Substitutions in a minibinder against an Arachis TIR domain-containing protein

The target is a TIR domain-containing protein from Arachis.

Target sequence: MALSVVASSSSSYSQISVTRQYDVFISFRGEDTRNSFTSHLHSALRRNQIETFIDYRIQKGGAIWNELVEAIRDSNLFLVIFSENYASSKWCLRELVEIMECKKKNENVIVIPVFYRIEPTHVRKQTGSYQKVFAEHQRSTDRKEVQQWRTALTEAANLSGFHCDYHRYLNVF

Starting minibinder: MKKRSRKEKLIEVVPILVHVLYPEDIGIDDDDEVSDEILEEMLKAFLKFMKKILGYDEDDEEEYKEFFKEYAKKNLN

Folding the sequences together gives this model.
């Protein structure tokens, strides 16, 4: 059978779409973190047998978005990696809105923000590098949706989390 | 199976997060990959976060120290 031939490749089973709950969901902007921090985090979670959802593929609407929403609803802990260009991705912002809705509906859901080389206040108030990004979003996207994005950022940035600055210091909020 | 408490989820994930977030590859000490100073800083960050999110007092801190030390033995030695 074709499946038995694929089964001789042990890595193919780890790629099968899982409708089960994930232990960890990682929300991140690949442009900023994919080739260093996020890949190290993913490898460390795997070594410790933690089922992790991380989408390295280009996200599009339709079936891929539905898979994302199901993964969010099946996850119990979210690591949200805020970085310089996180808010420039409408995909990331829509994902964050779904994550924060999930947290509101279920008190057992944990969301941990990580401010990766970006000031927490810039995320909380959409200032600094996020200011220009939101000026563009206000031009190009429905006003109600932009407000949902701002609300999600502010709420996530008010949670306890970690700040990794440029000077090798890890700060806990 | 997947009905872990908030505490259990955090104990499994947060040490890994602290470990990866810490700039391990600074190369300041050529002889040691993780110095005692770096390990102590990681422990402090772990404990501070766990205290903030779980709201425990100082009497409970020793339990979380032991969880982190267990992680460190398996992953940093």
């Amino acid at each position: 059978m074709a499946l038995s031939v694929v089964a001789s490749s042990s890595s193919s089973y780890s790629q099968i779409s899982v409708t089960r709950q994930y232990d960890v969901f990682i929300s991140f902007r690949g442009e900023d973190t994919r080739n260093s921090f996020t890949s190290h985090l993913h490898s460390a979670l795997r070594r410790n047998q933690i089922e992790t959802f991380i989408d390295y593929r280009i996200q599009k609407g339709g079936a891929i978005w539905n898979e994302l929403v199901e993964a969010i609803r099946d996850s119990n802990l979210f690591l949200v990696i805020f970085s310089e260009n996180y808010a420039s991705s409408k995909w990331c912002l829509r994902e964050l809105v779904e994550i924060m809705e999930c947290k509101k509906k279920n008190e057992n859901v944990i969301v941990i923000p990580v401010f990766y080389r970006i000031e927490p206040t810039h995320v909380r108030k959409q200032t600094g590098s996020y200011q220009k990004v939101f000026a563009e979003h206000q031009r190009s996207t429905d006003r109600k949706e932009v407000q949902q994005w701002r609300t999600a950022l502010t709420e996530a940035a008010n949670l306890s989390g970690f700040h990794c600055d440029y000077h090798r210091y890890l700060n806990v909020f | 199976m997947k009905k872990r408490s908030r505490k259990e989820k955090l104990i499994e994930v947060v040490p890994i997060l602290v470990h990866v977030l810490y700039p391990e590859d600074i190369g300041i000490d050529d002889d040691d990959e993780v110095s005692d100073e770096i390990l102590e800083e990681m422990l402090k960050a772990f404990l501070k976060f766990m205290k903030k999110i779980l709201g425990y007092d100082e009497d409970d801190e020793e339990e979380y120290k032991e969880f982190f030390k267990e992680y460190a033995k398996k992953n940093l030695n």

All structures and effects on binding described here come from computation, not from experiment.

1. The substitution D25N falls in the binder's first helix, where Asp25 has no steady contact with the target. The mutant outperforms the starting design in silico and becomes the current lead. Asn25 rests against target Cys164 and Leu170 and hydrogen-bonds to the backbone of Asp165, His167 and Tyr169, while its own backbone bonds to that of Tyr166 and His167. Binder Glu24 also gains a hydrogen bond to target Tyr116. A neutral amide, which can both donate and accept hydrogen bonds, probably suits this loop's backbone better than a carboxylate.

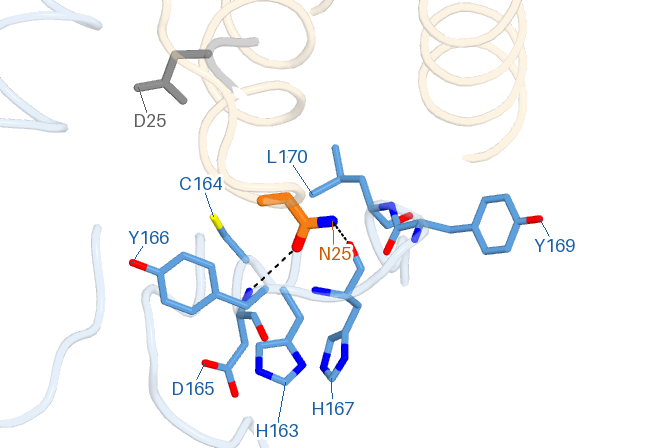
D25N beside target residues 163–167, Tyr169 and Leu170, with the old binder overlaid on the new pose (old side chain gray, new one orange, target residues blue). Only one of the repeated predictions is pictured each time, with dashes for its possible hydrogen bonds; the description keeps to bonds found in a majority of the models.

2. R6K replaces Arg6, which lies against target Ile110 near the start of the first helix. Predicted binding is essentially unchanged, and the current lead stays. Lys6 meets the same isoleucine, suggesting that the guanidinium group of arginine is dispensable here.

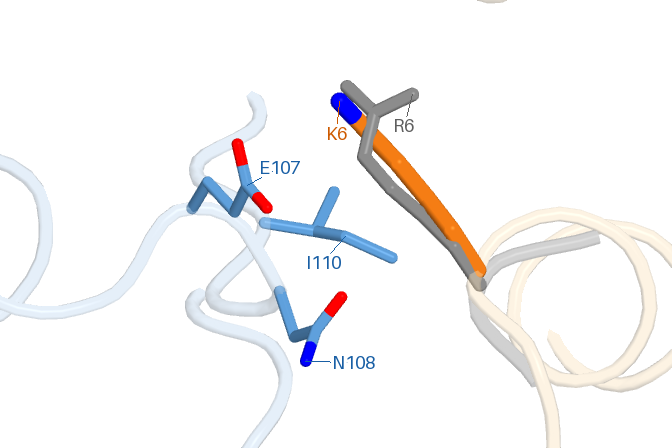
R6K with target Glu107, Asn108 and Ile110.

3. In the second helix, F49Q replaces Phe49, whose ring sits against target Ile112, Ser160, Gly161, Phe162 and Val172. This mutant underperforms the current lead in silico by a wide margin. Gln49 retains only Gly161 and Phe162, and binder Glu24 loses contacts with target Tyr116 and Arg117. A flexible, polar amide is probably a poor substitute for a broad ring on this largely nonpolar patch.

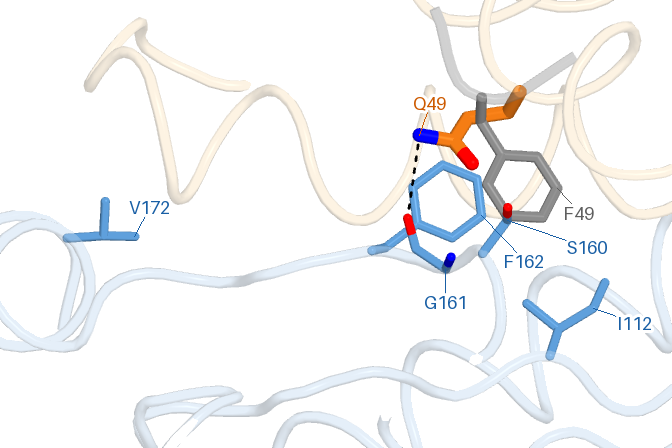
F49Q with target Ile112, Ser160, Gly161, Phe162 and Val172.

4. M1K alters the binder's N-terminal residue, which touches target Asp23 and hydrogen-bonds to it through the backbone. In silico, the mutant is level with the current lead and is not retained. Lys1 finds no steady partner, despite a charge that could pair with the aspartate, so the terminal contact appears to contribute little.

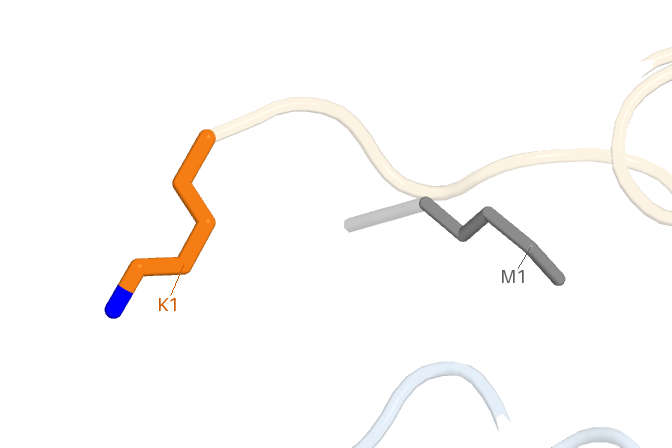
M1K with the old binder overlaid on the new pose and no target residue near enough to be drawn.

5. F49Y adds a hydroxyl to the binder ring that covers target Ile112, Ser160, Gly161, Phe162 and Val172. The computed result matches that of the current lead, which keeps Phe49. Tyr49 preserves all of these contacts. Taken with the glutamine mutant, this suggests that the patch accepts a polar tip as long as the aromatic ring remains.

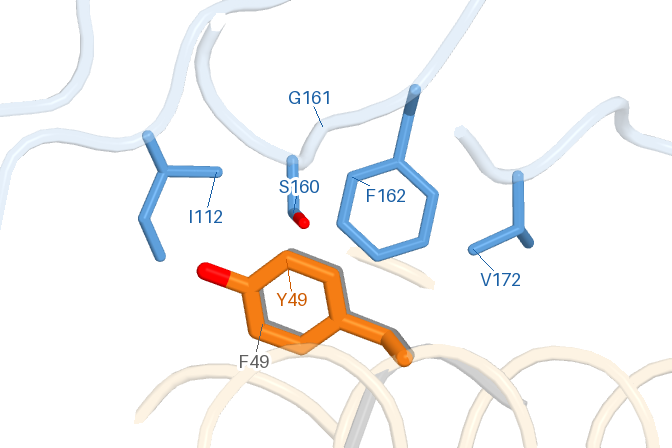
F49Y with target Ile112, Ser160, Gly161, Phe162 and Val172.

6. L17R changes Leu17, which projects from the middle of the first helix onto target Leu41, Val114 and Phe162. The mutant underperforms severely in silico. No reliable binding arrangement emerges, so no contacts can be assigned to Arg17. The likely difficulty is that a long, charged side chain cannot be buried among these hydrophobic residues without a partner for its charge.

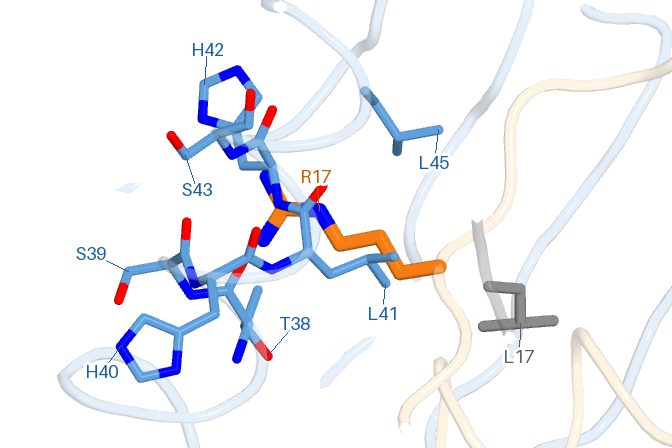
L17R overlaid on the earlier design's pose, with target residues 38–43, including His40 and Leu41, and Leu45.

7. K48I and Y71H are made together. Binder Lys48, in the second helix, lies against target Val172, while Tyr71, in the third, only grazes target Asn48. In silico, the pair greatly underperforms the current lead. Ile48 still meets Val172 and His71 has no steady contact, but the binder shifts, and its Arg6 and Lys9 leave target Ile110. The local contacts do not explain this movement, and neither substitution can be blamed individually.

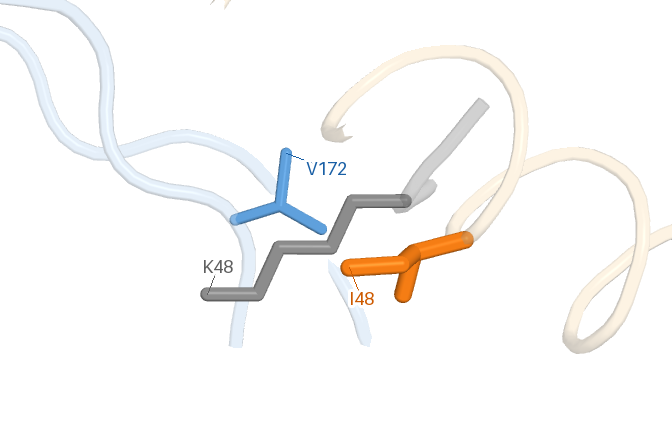
K48I with target Val172.

8. V18Y and A45W enlarge two binder side chains. Val18, in the first helix, contacts target Phe162, and Ala45, in the second, lightly brushes Phe162, Leu170 and Val172. The mutant underperforms heavily in silico. Tyr18 meets Leu170 instead of Phe162, Trp45 lies on Leu170 and Val172, and binder Arg6 and Lys9 again lose target Ile110. The added bulk may prevent the helices from seating as before, although the share of each substitution is unknown.

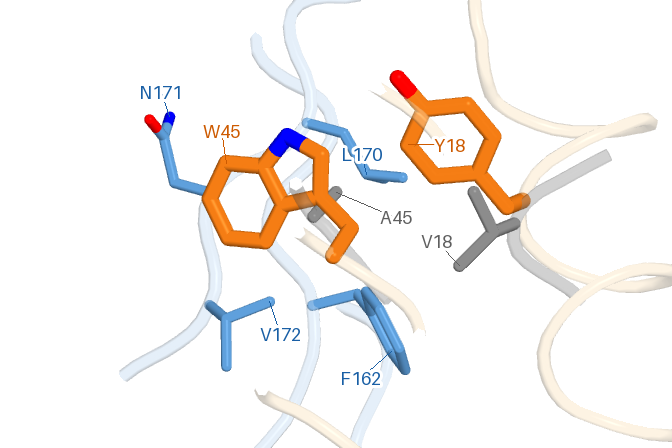
V18Y and A45W with target Phe162, Leu170, Asn171 and Val172.

9. L21E replaces Leu21, a first-helix residue surrounded by target Phe37, Val114, Phe162, Cys164 and Leu170. Here the mutant underperforms the current lead in silico, and the gap is large. Glu21 keeps Phe37, Phe162 and Leu170 but loses Val114 and Cys164, and binder Glu24 gives up contacts with target Tyr116 and Arg117. Stripping water from a carboxylate to place it in a hydrophobic pocket is probably costly, and it seems to unsettle the polar contacts nearby.

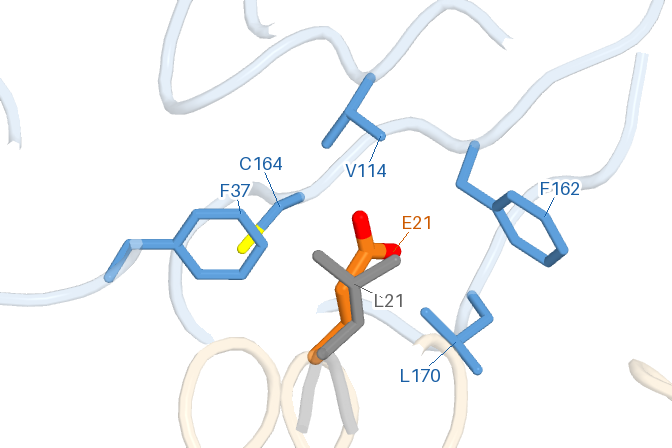
L21E with target Phe37, Val114, Phe162, Cys164 and Leu170.

10. K52A shortens Lys52, which reaches from the second helix to target Phe173. The substitution makes no appreciable difference in silico and is not carried forward. Ala52 only skims Ser160 and Phe173, while binder Lys48 gains a hydrogen bond to the backbone of target Val172. The lysine's contact with Phe173 thus seems either minor or easily compensated.

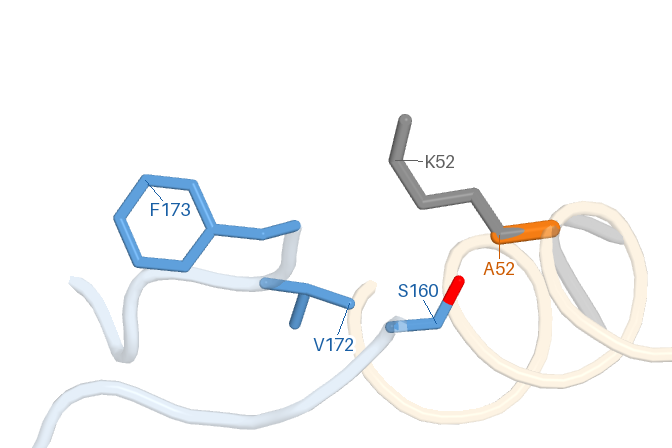
K52A with target Ser160, Val172 and Phe173.

11. K3E reverses the charge of Lys3, which has no steady target contact in the binder's N-terminal loop, and K52R replaces the lysine lying against target Phe173. The mutant neither outperforms nor underperforms in silico, so the current lead stands. Glu3 remains unengaged, Arg52 keeps the contact with Phe173, and binder Arg4 gains a salt bridge to target Asp23. Both substituted positions appear tolerant, though opposing effects could cancel.

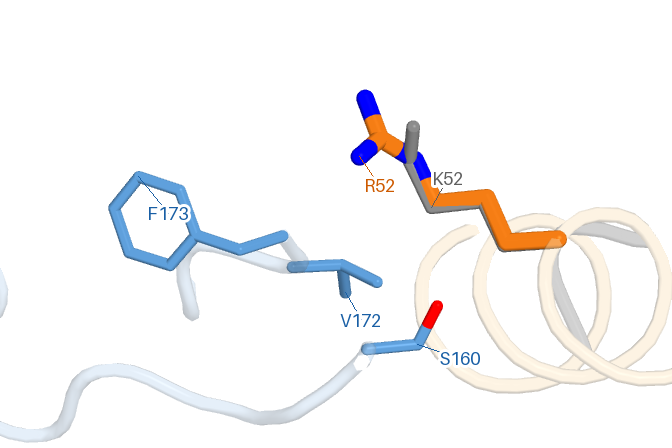
K52R with target Ser160, Val172 and Phe173.

12. D30P and I38Q are introduced together. Asp30, in the loop after the binder's first helix, just reaches target His40, and Ile38, in the second helix, has no steady target contact. This mutant outperforms the current lead in silico and replaces it, so both substitutions are carried forward with D25N. Pro30 settles against His40, Gln38 makes no steady contact, and binder Ala45 now meets target Leu170 as Tyr22 leaves it. Proline may stiffen the loop and offer the histidine a nonpolar surface, while glutamine may suit a position away from the target. Neither is tested alone, so the gain belongs to the pair.

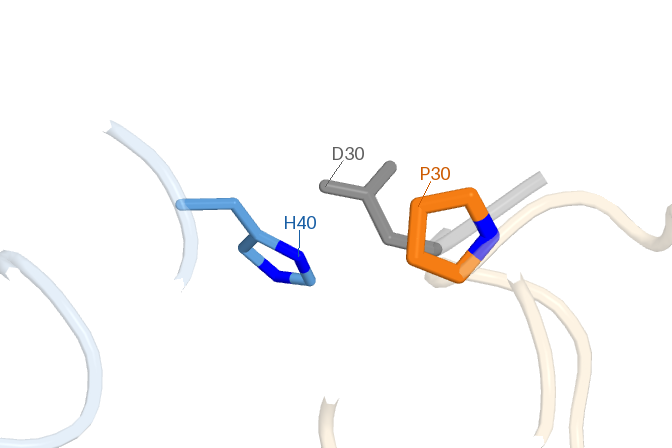
D30P with target His40.

13. R6P places a proline near the start of the first helix, where Arg6 contacts target Ile110. The prediction is comparable to that for the current lead, and Arg6 is kept. Pro6 touches Asn108 instead, and binder Lys9 trades target Ile110 and Asn108 for new contacts with Asp23, Asn76 and Leu77. Proline is often tolerated in the first turn of a helix, and this end of the interface seems able to rearrange at little cost.

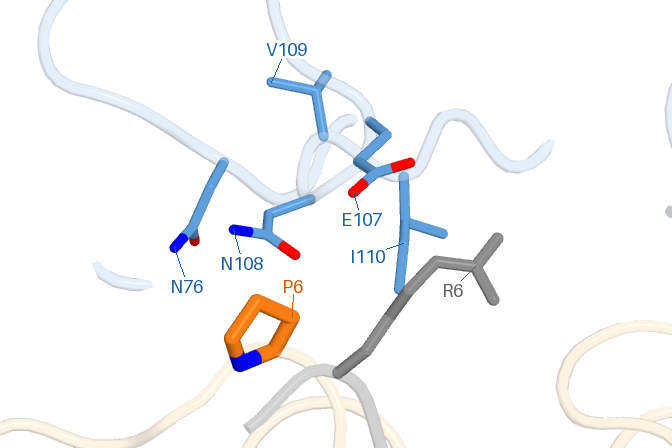
R6P with target Asn76, Glu107, Asn108, Val109 and Ile110.

14. E24D removes a methylene group from Glu24 in the first helix. The glutamate lies against target Tyr116 and Cys164, hydrogen-bonds to Tyr116, and engages Arg117 through a salt bridge and a backbone hydrogen bond. The mutant underperforms the current lead in silico. Asp24 merely grazes Arg168, and binder Asn25 loses its hydrogen bonds to target His167 and its contact with Leu170. Since the charge is unchanged, the likely cause is that aspartate is too short to reach the same partners.

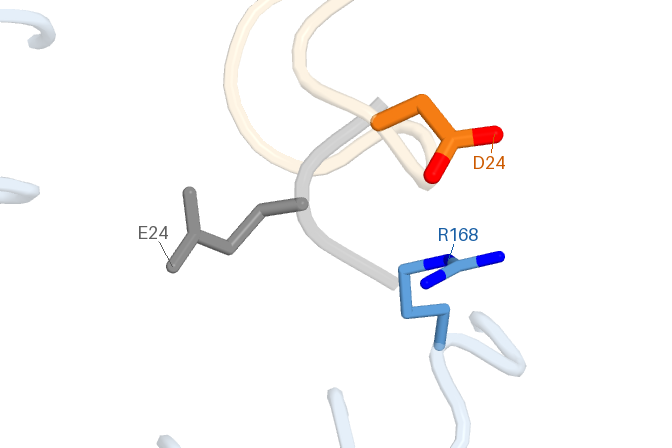
E24D with target Arg168, the old binder overlaid on the new pose.

15. F49Q is now made in the lead that carries Pro30 and Gln38, where Phe49 still covers target Ile112, Ser160, Gly161, Phe162 and Val172. In silico, it underperforms by a large amount. Gln49 touches only Phe162, the binder shifts, and its Val13 and Leu17 lose target Val24 and Val114, respectively. The ring therefore seems to help hold both helices in place.

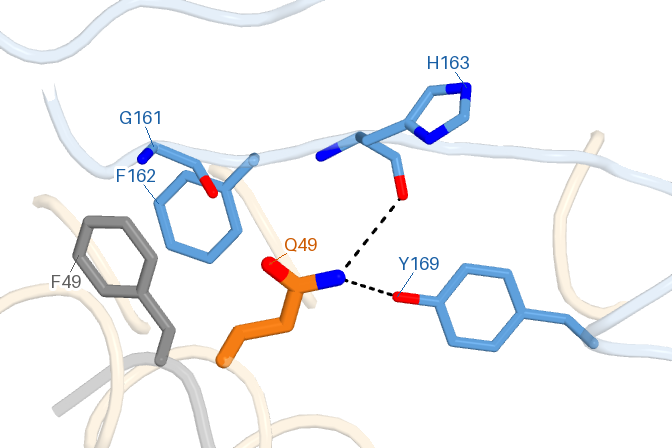
F49Q with target Gly161, Phe162, His163 and Tyr169, the old binder overlaid on the new pose.

16. M1L replaces the binder's terminal methionine, which in the current lead only brushes target Asp23. The two designs perform alike in silico, and Met1 stays. Leu1 makes firmer contact with Asp23 without evident benefit, which, like the lysine result, suggests that this position has little influence.

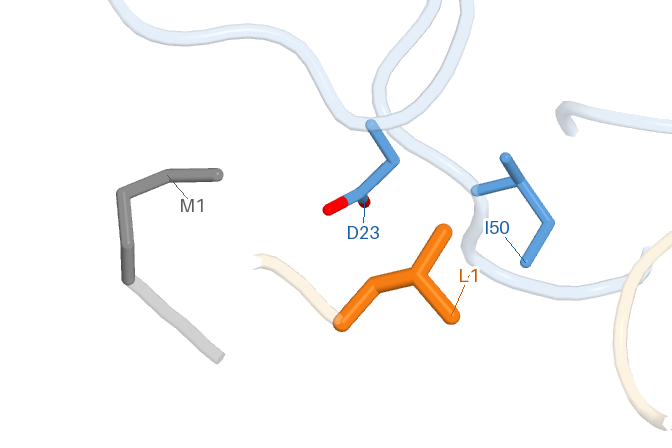
M1L with target Asp23 and Ile50, the old binder overlaid on the new pose.

17. S5T is combined with F49Q. Ser5, in the binder's N-terminal loop, has no steady target contact, whereas Phe49 lies on the target patch formed by Ile112, residues 160–162 and Val172. The mutant markedly underperforms the current lead in silico. Thr5 stays unengaged, while Gln49 contacts Gly161, Phe162 and Val172 and hydrogen-bonds to the backbone of Gly161 and Phe173. Because F49Q alone causes a large loss in this lead, it is the probable cause here, and the new hydrogen bonds apparently cannot replace the ring's packing.

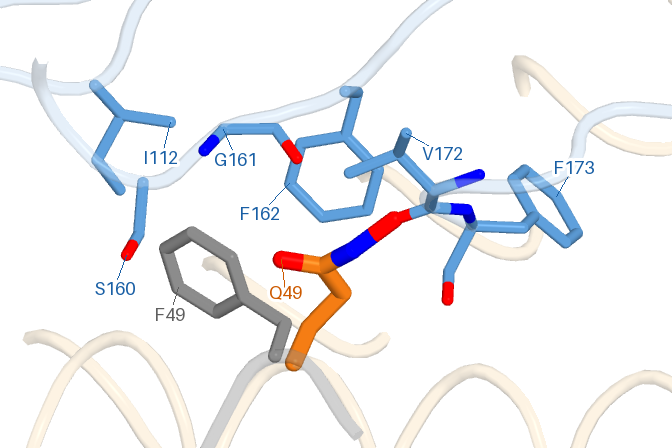
F49Q with target Ile112, Ser160, Gly161, Phe162, Val172 and Phe173.

The best design overall is mutant 12, which carries D25N, D30P and I38Q. It outperforms the starting design in silico, and its interface is predicted with confidence.

Final minibinder: MKKRSRKEKLIEVVPILVHVLYPENIGIDPDDEVSDEQLEEMLKAFLKFMKKILGYDEDDEEEYKEFFKEYAKKNLN

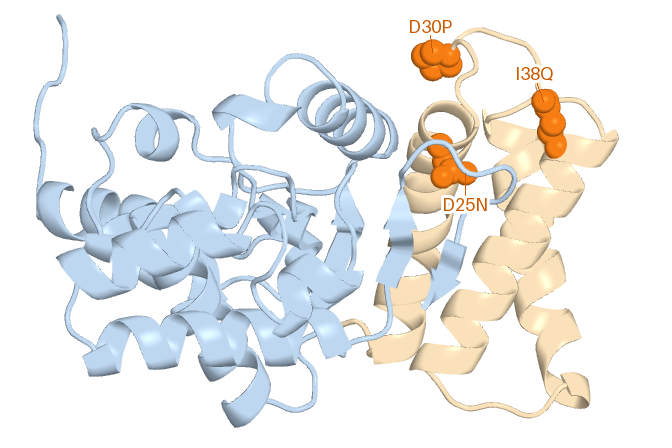
The whole final complex, with the target pale blue, the binder pale orange and the side chains that differ from the start shown as orange spheres.

Against this target, the predictions favor a hydrophobic center with well-fitted polar contacts at its edge. Binder positions 17 and 21 suit nonpolar side chains such as leucine, facing the target surface around Phe37, Val114 and Phe162. Position 49 suits an aromatic ring, phenylalanine or tyrosine, over target Ile112, residues 160–162 and Val172. Binder Val13, Ile16 and Val20 extend the nonpolar face in the model but are untested.

At the edge, the predictions favor asparagine at binder position 25, bonding to the backbone of target residues 165–169, and glutamate at 24, long enough to reach target Tyr116 and Arg117. Pro30, against target His40, is favored together with Gln38. Binder positions 1, 6 and 52 tolerate varied side chains but yield no predicted gain. The computed results argue against arginine at 17, glutamate at 21, glutamine at 49 and aspartate at 24, and also against large aromatics at both 18 and 45 or the pairing of K48I with Y71H.